The surface this nanobody covers is a patch of beta strands and neighbouring loops on a bacterial hotdog fold thioesterase. All structures here are predictions, and every effect on binding is estimated from the modelled interface rather than measured.

Target: MSQTNIDLLWKTIRDPHAKNMVDHLGISIDYIGTDAIRGSMPVDERTKQPYGLLHGGASVAFAETLASFGSIVHLDAATEMGVGLEINANHLRSATSGRVLGEAKPIHVGRKTQVWVIEIKNEEGKLVCTSRCTIAVVPRR

Starting nanobody: QVQLQESGGGLVQAGGSLRLSCAASGSIISGNAAGWYRQAPGKQREFVAISNDEYAAYAGSVKGRFTISRDNAKNTVYLQMNSLEPEDTAVYYCNVIIKGRRYWGQGTQVTVSA

Computed backbone of the complex, before any changes:
Amino acid sequence: MSQTNIDLLWKTIRDPHAKNMVDHLGISIDYIGTDAIRGSMPVDERTKQPYGLLHGGASVAFAETLASFGSIVHLDAATEMGVGLEINANHLRSATSGRVLGEAKPIHVGRKTQVWVIEIKNEEGKLVCTSRCTIAVVPRR
Amino acid sequence: QVQLQESGGGLVQAGGSLRLSCAASGSIISGNAAGWYRQAPGKQREFVAISNDEYAAYAGSVKGRFTISRDNAKNTVYLQMNSLEPEDTAVYYCNVIIKGRRYWGQGTQVTVSA
């Protein structure tokens, strides 16, 4: 089940015809497992705020993306889906170029809820954003 | 003065391997993030891998095939590239980040034939 969900998620992520926020922000996923999901997001005109720094909201969108995708590994993908219920974040360091690197790990996997912790770091390994996201597990339509 | 010199590029058949080296001037690798970007014809320069003394991270397209490593005593960063595909054809650029500023090498060409 977990490997099947991981394979399905990769197929969804790699759809070359997708037009959505994940694609618009340039978010790339580089690891999906039961223990974590990792990816990166560019720091450029797509994700910067008006003064040239990585927009805090872009970091939150990245964090929620990681948690939402990671949640699929831990549910019955045939009958269920994960949707964001709550997210919070603290923005601890600015970023002005390159990419930010994110890792999301589950800290609670319940039948109807999951809680994820996300750390987003710059390419030097310095923490840019720390986040927690609650995912509601709901019936798939 | 920061100087980076890549080596190890070349022509290789698909499925083959190459190891890139990046020799840095002075003792600038220890304590700093260093890594690789690449640029294929007609494309923007893209992230490949980065490491410091504590971690390494990879682009999704190379994860599991490429390995970044470093030798701080030799002031050198390496990229081991296995299971190469034609899509890996690009100029590979070494880079180091020192106090938030990124420095680049001249690049080395990697060409993967079918």

Numbering runs sequentially along each chain, with no antibody scheme. At the start, target E123 takes a hydrogen bond from binder Y37, forms a salt bridge with binder R102 and lies against binder I50 and I97. Binder I97 also reaches target E124, while binder F47 rests on target R99 and binder Y55 on target L101. Each round alters the parent sequence, meaning the best nanobody so far.

## Round 1: A33Y and G100E

A33 in CDR1 grazes target E123 and E124, and G100 in CDR3 grazes target E124. The pair is expected to reduce affinity sharply, and no reliable binding arrangement emerges. Tyrosine may be too bulky this near the loop, and glutamate adds negative charge beside acidic residues, but the effects cannot be separated.

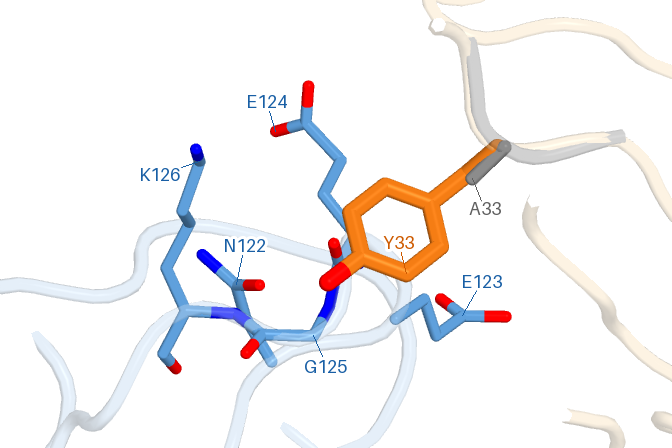
A33Y overlaid on the parent pose near target residues N122 to K126, with the old side chain gray, the new one orange and the target's residues blue. Dashes in these pictures mark polar contacts in a single prediction; some don't hold up in repeat predictions, and the text doesn't count them.

## Round 2: G100R and R102L

In CDR3, G100 lightly touches target E124, and R102 forms the salt bridge with target E123. Predicted affinity falls, and the variant cannot be placed with confidence. Leucine cannot pair with a carboxylate, and an arginine two positions earlier apparently does not compensate.

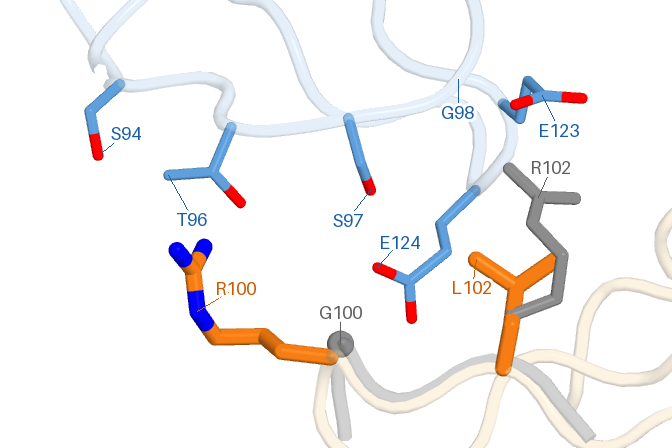
G100R and R102L overlaid on the parent pose, with target S94, T96, S97, G98, E123 and E124.

## Round 3: N52H and K99R

N52 in CDR2 skims target E124 and G125, while K99 in CDR3 just reaches target E124. A large loss of affinity is expected. The model finds no convincing complex. Since K99R preserves charge, the histidine ring may be the harder change to fit, although neither is tested alone.

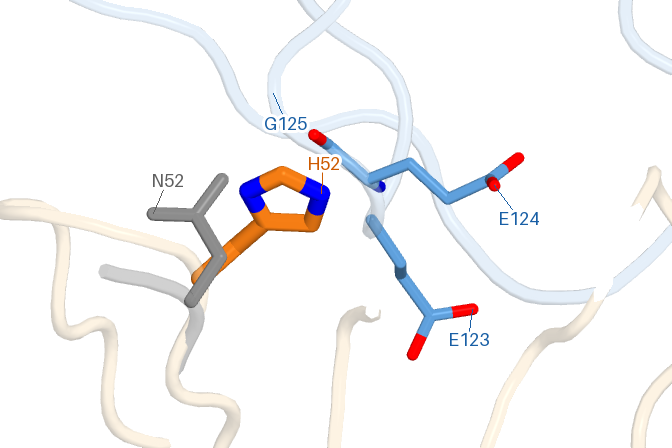
N52H overlaid on the parent pose beside target E123, E124 and G125.

## Round 4: N52D

N52, at the edge of target E124 and G125, now changes by itself. This substitution is expected to reduce affinity greatly, and it leaves the pose uncertain. Aspartate has nearly the shape of asparagine, so chemistry is the likely cause: it removes a hydrogen bond donor and puts a negative charge beside an acidic loop.

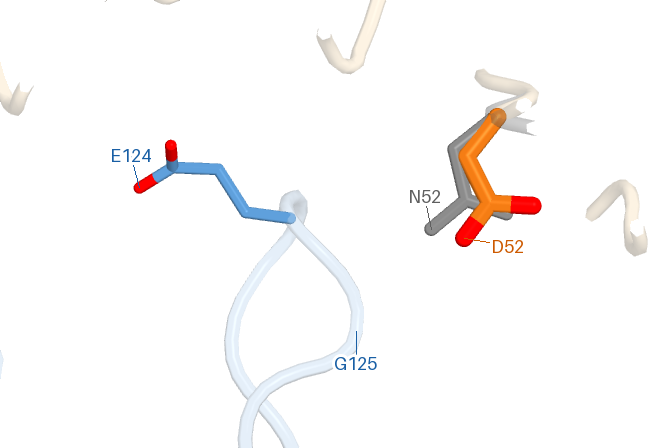
N52D overlaid on the parent pose beside target E124 and G125.

## Round 5: N52M and Y55R

N52 has only glancing contact with target E124 and G125, and its CDR2 neighbour Y55 lies against target L101. Together the substitutions are expected to enhance affinity greatly, and the variant becomes the parent sequence.

R55 keeps contact with target L101, adds a salt bridge to target D30, rests along target R38 and hydrogen bonds to the backbone of target G39 and G102. M52 settles against target L101 and E123, while binder I97 loses its packing with target E124. Arginine plausibly suits this site because its long stem covers the leucine while its charged tip reaches acceptors on the strands. Methionine may share the credit.

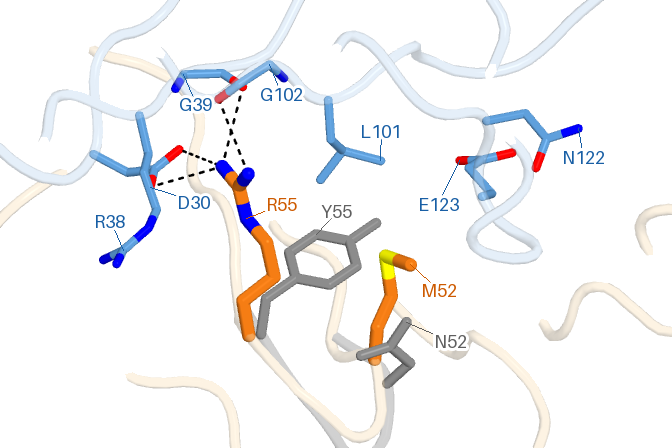
Y55R and N52M, with the old binder overlaid on the new pose, among target D30, R38, G39, L101, G102 and E123.

## Round 6: A33Q and Y58F

A33 brushes target E123, and Y58 in CDR2 brushes target S28 and D30. Expected affinity drops steeply, with no dependable pose to inspect. Glutamine may crowd the loop, as suspected for tyrosine at 33, though losing the hydroxyl of Y58 could also matter.

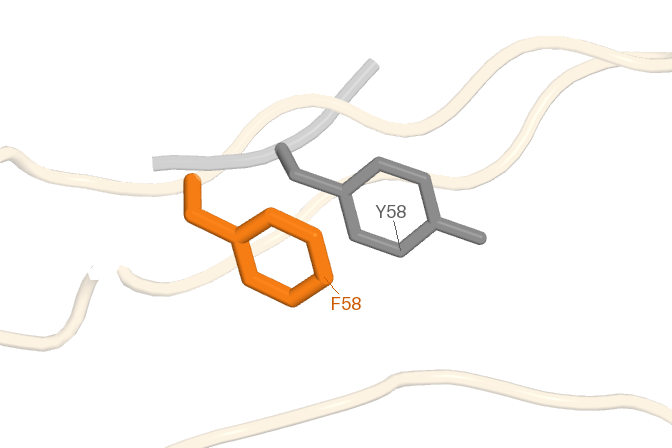
Y58F, with no target residue near enough to be drawn.

## Round 7: M52W and R55I

M52 lies on target L101 and E123, while R55 engages target D30, R38 and L101 and the nearby backbone. The combination is expected to reduce affinity severely. No trustworthy complex results. Isoleucine can make neither the salt bridge nor the side-chain hydrogen bonds of arginine, and tryptophan may be too large for position 52.

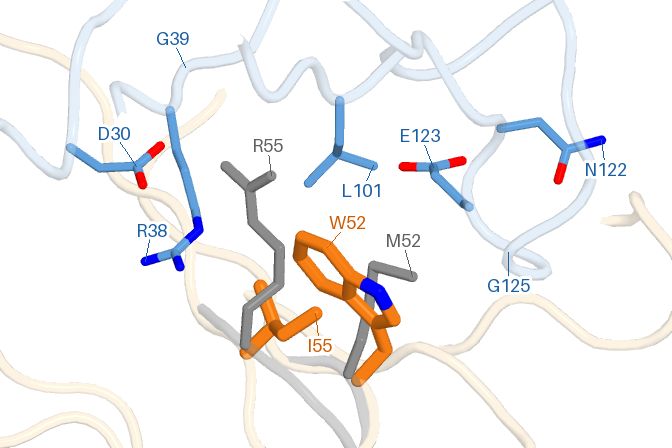
M52W and R55I overlaid on the parent pose near target D30, R38, G39, L101 and E123.

## Round 8: A56S and R102L

A56 in CDR2 just reaches target D30, and R102 pairs with target E123. The prediction is for much lower affinity, and the binding mode is unresolved. R102L has now appeared in two losing variants with different partners, which suggests that its salt bridge matters without proving it.

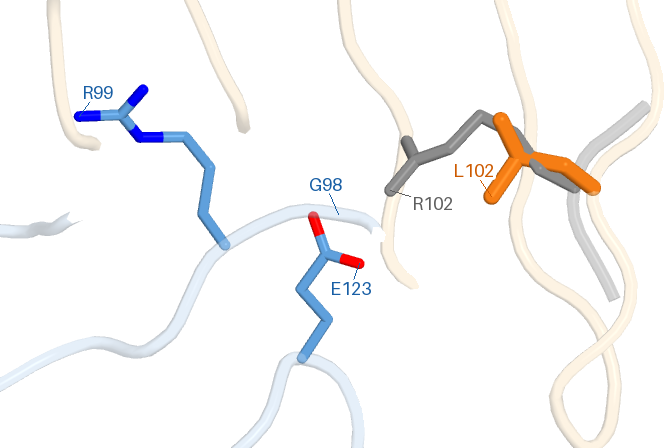
R102L overlaid on the parent pose, with target G98, R99 and E123.

## Round 9: A56I

The only change is at A56, in marginal contact with target D30. Isoleucine is expected to enhance affinity and is carried forward into the parent sequence. I56 still only grazes target D30, so the contacts do not explain the gain. A beta-branched side chain might steady the backbone next to R55.

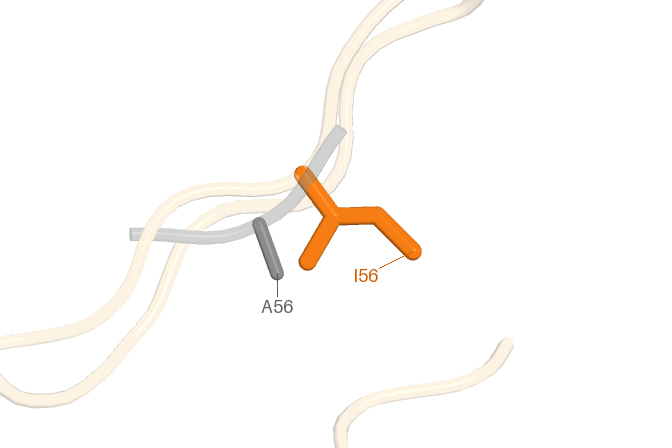
A56I, with no target residue close enough to show.

## Round 10: E54K and A59T

In CDR2, E54 lightly touches target K121 and A59 lightly touches target S28. Affinity is expected to stay about the same, so neither substitution is kept. K54 has no consistent partner, and T59 remains at the fringe of target S28. Tolerance of a charge reversal suggests that position 54 contributes little in this parent sequence.

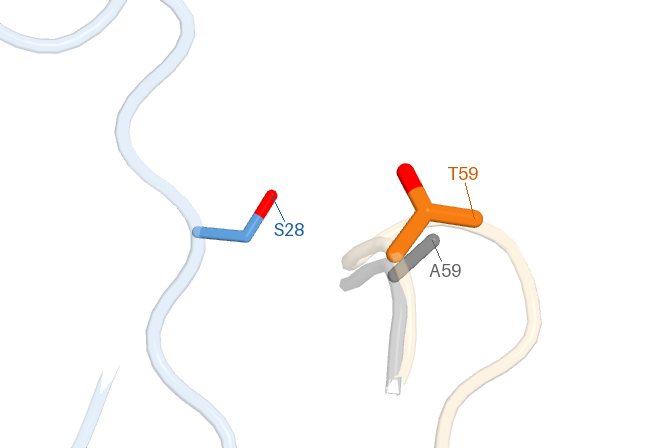
A59T beside target S28.

## Round 11: A33P and M52N

A33 skims target E123, and M52, which here reverts to asparagine, lies against target L101 and E123. An enhancement of affinity is expected, and both changes enter the parent sequence.

P33 nestles against target E123 and E124, and N52 hydrogen bonds to the backbone of target E123. Binder I97 regains its packing with target E124, and the backbone of binder Y58 gains a hydrogen bond to target D30. The compact proline ring may fill space that longer side chains overrun, seating the loop where asparagine can reach it. The reversion also hints that R55 supplies much of the gain in round 5.

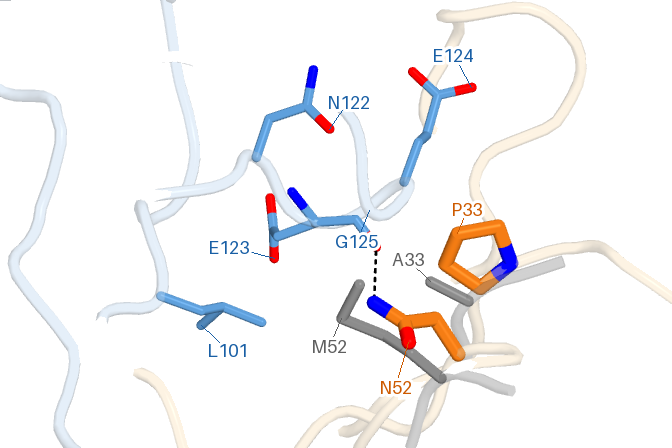
M52N and A33P with target L101 and N122 to G125.

## Round 12: Y58P and G100E

Both old residues now hydrogen bond through their backbones, Y58 to target D30 and G100 to target E124. Predicted affinity is essentially unchanged, and the parent sequence stands.

P58, which has no backbone NH, rests against target D30 instead. E100 sits near the like charge of target E124, and binder R55 now lies near the like charge of target R38. Packing may offset these costs. Tolerance of E100 here points toward A33Y as the problem in round 1, although the background differs.

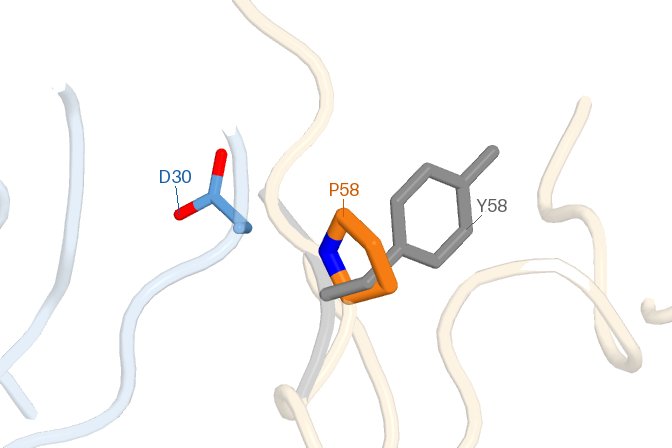
Y58P beside target D30.

## Round 13: I97T and G100L

I97 in CDR3 lies across target E123 and E124, and the G100 backbone bonds to target E124. These substitutions are expected to reduce affinity heavily, and no credible pose is found. Threonine offers less nonpolar surface to the glutamate stems, while leucine may crowd the loop or restrict a turn that glycine allows.

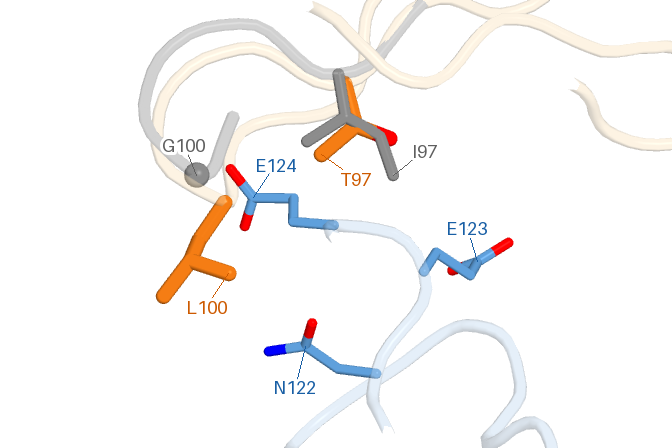
G100L and I97T overlaid on the parent pose, with target N122, E123 and E124.

## Round 14: N52M and Y58P

N52 bonds to the backbone of target E123, and the Y58 backbone bonds to target D30. A large reduction in affinity is expected.

The nanobody shifts, leaving M52 on target L101 and P58 without a steady partner. Binder F47 and A59 gain packing with target S28 and D30 respectively, but binder P33 loses target E123 and E124, and binder I50 loses target E123. Each substitution is tolerated in an earlier round, so context seems decisive: methionine may fit poorly alongside P33, or removing both hydrogen bonds may let the binder slide.

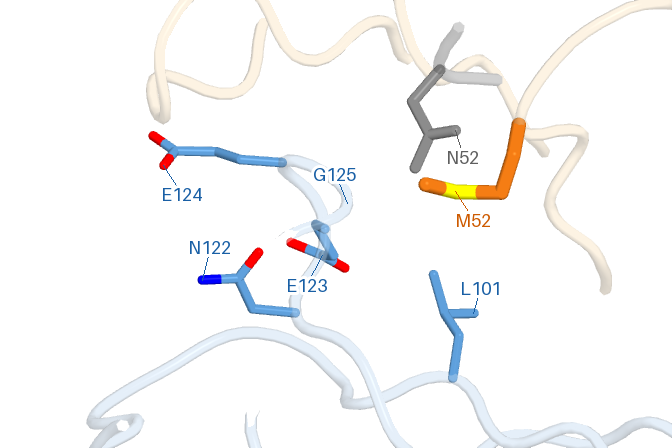
N52M with target L101 and N122 to G125.

## Round 15: R55Y and A57D

R55 holds its network with target D30, R38, G39, L101 and G102, while A57 brushes target D30 and L101. Affinity is expected to fall sharply, and the complex cannot be modelled confidently. Tyrosine gives up the salt bridge, and aspartate probably adds repulsion from target D30.

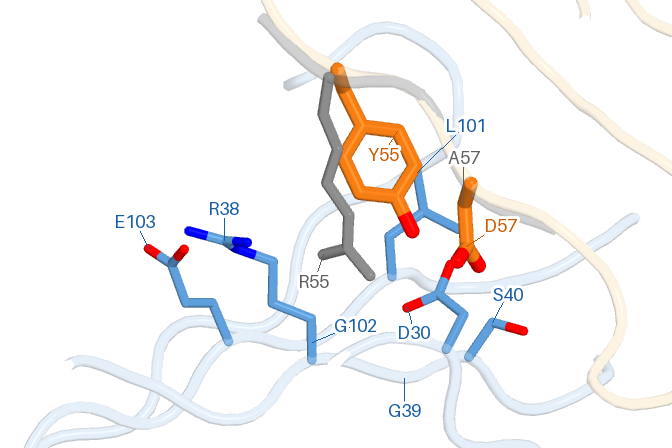
R55Y and A57D overlaid on the parent pose, with target D30, R38 to S40 and L101 to E103.

## What this target wants

The best design is the parent sequence from round 11. It carries A33P, Y55R and A56I, and its predicted affinity is far above that of the start.

Final nanobody: QVQLQESGGGLVQAGGSLRLSCAASGSIISGNPAGWYRQAPGKQREFVAISNDERIAYAGSVKGRFTISRDNAKNTVYLQMNSLEPEDTAVYYCNVIIKGRRYWGQGTQVTVSA

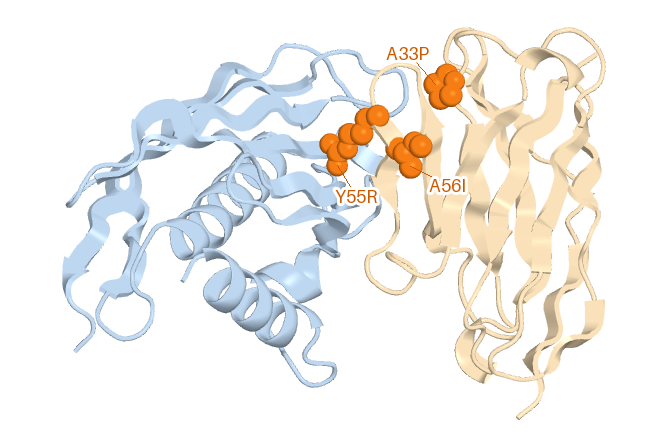
The whole final complex, with the target pale blue, the binder pale orange and the side chains that differ from the start as orange spheres.

On the strands, the predictions favor arginine at binder position 55, able to cover target L101 while reaching target D30 and the adjacent backbone. Isoleucine is preferred to alanine at 56, for reasons the contacts leave open. Supporting contacts come from binder Y58 and K63 at target D30, the binder G60 backbone at target S28, and binder F47 at target R99. Binder E54 forms a salt bridge with target K121 in the final model, though the position is tolerant in round 10.

Around target E123 and E124, the predictions favor snug nonpolar packing from binder P33, I50 and I97, a neutral hydrogen bonding asparagine at 52 when paired with that proline, and arginine at 102 for the salt bridge. Glycine at 100 contributes through its backbone.

The clearest thing they disfavor is aspartate at binder position 52. Paired substitutions also argue, less directly, against long or bulky side chains at 33, aromatic rings at 52, an acid at 57, threonine at 97 with leucine at 100, and giving up either R55 or R102.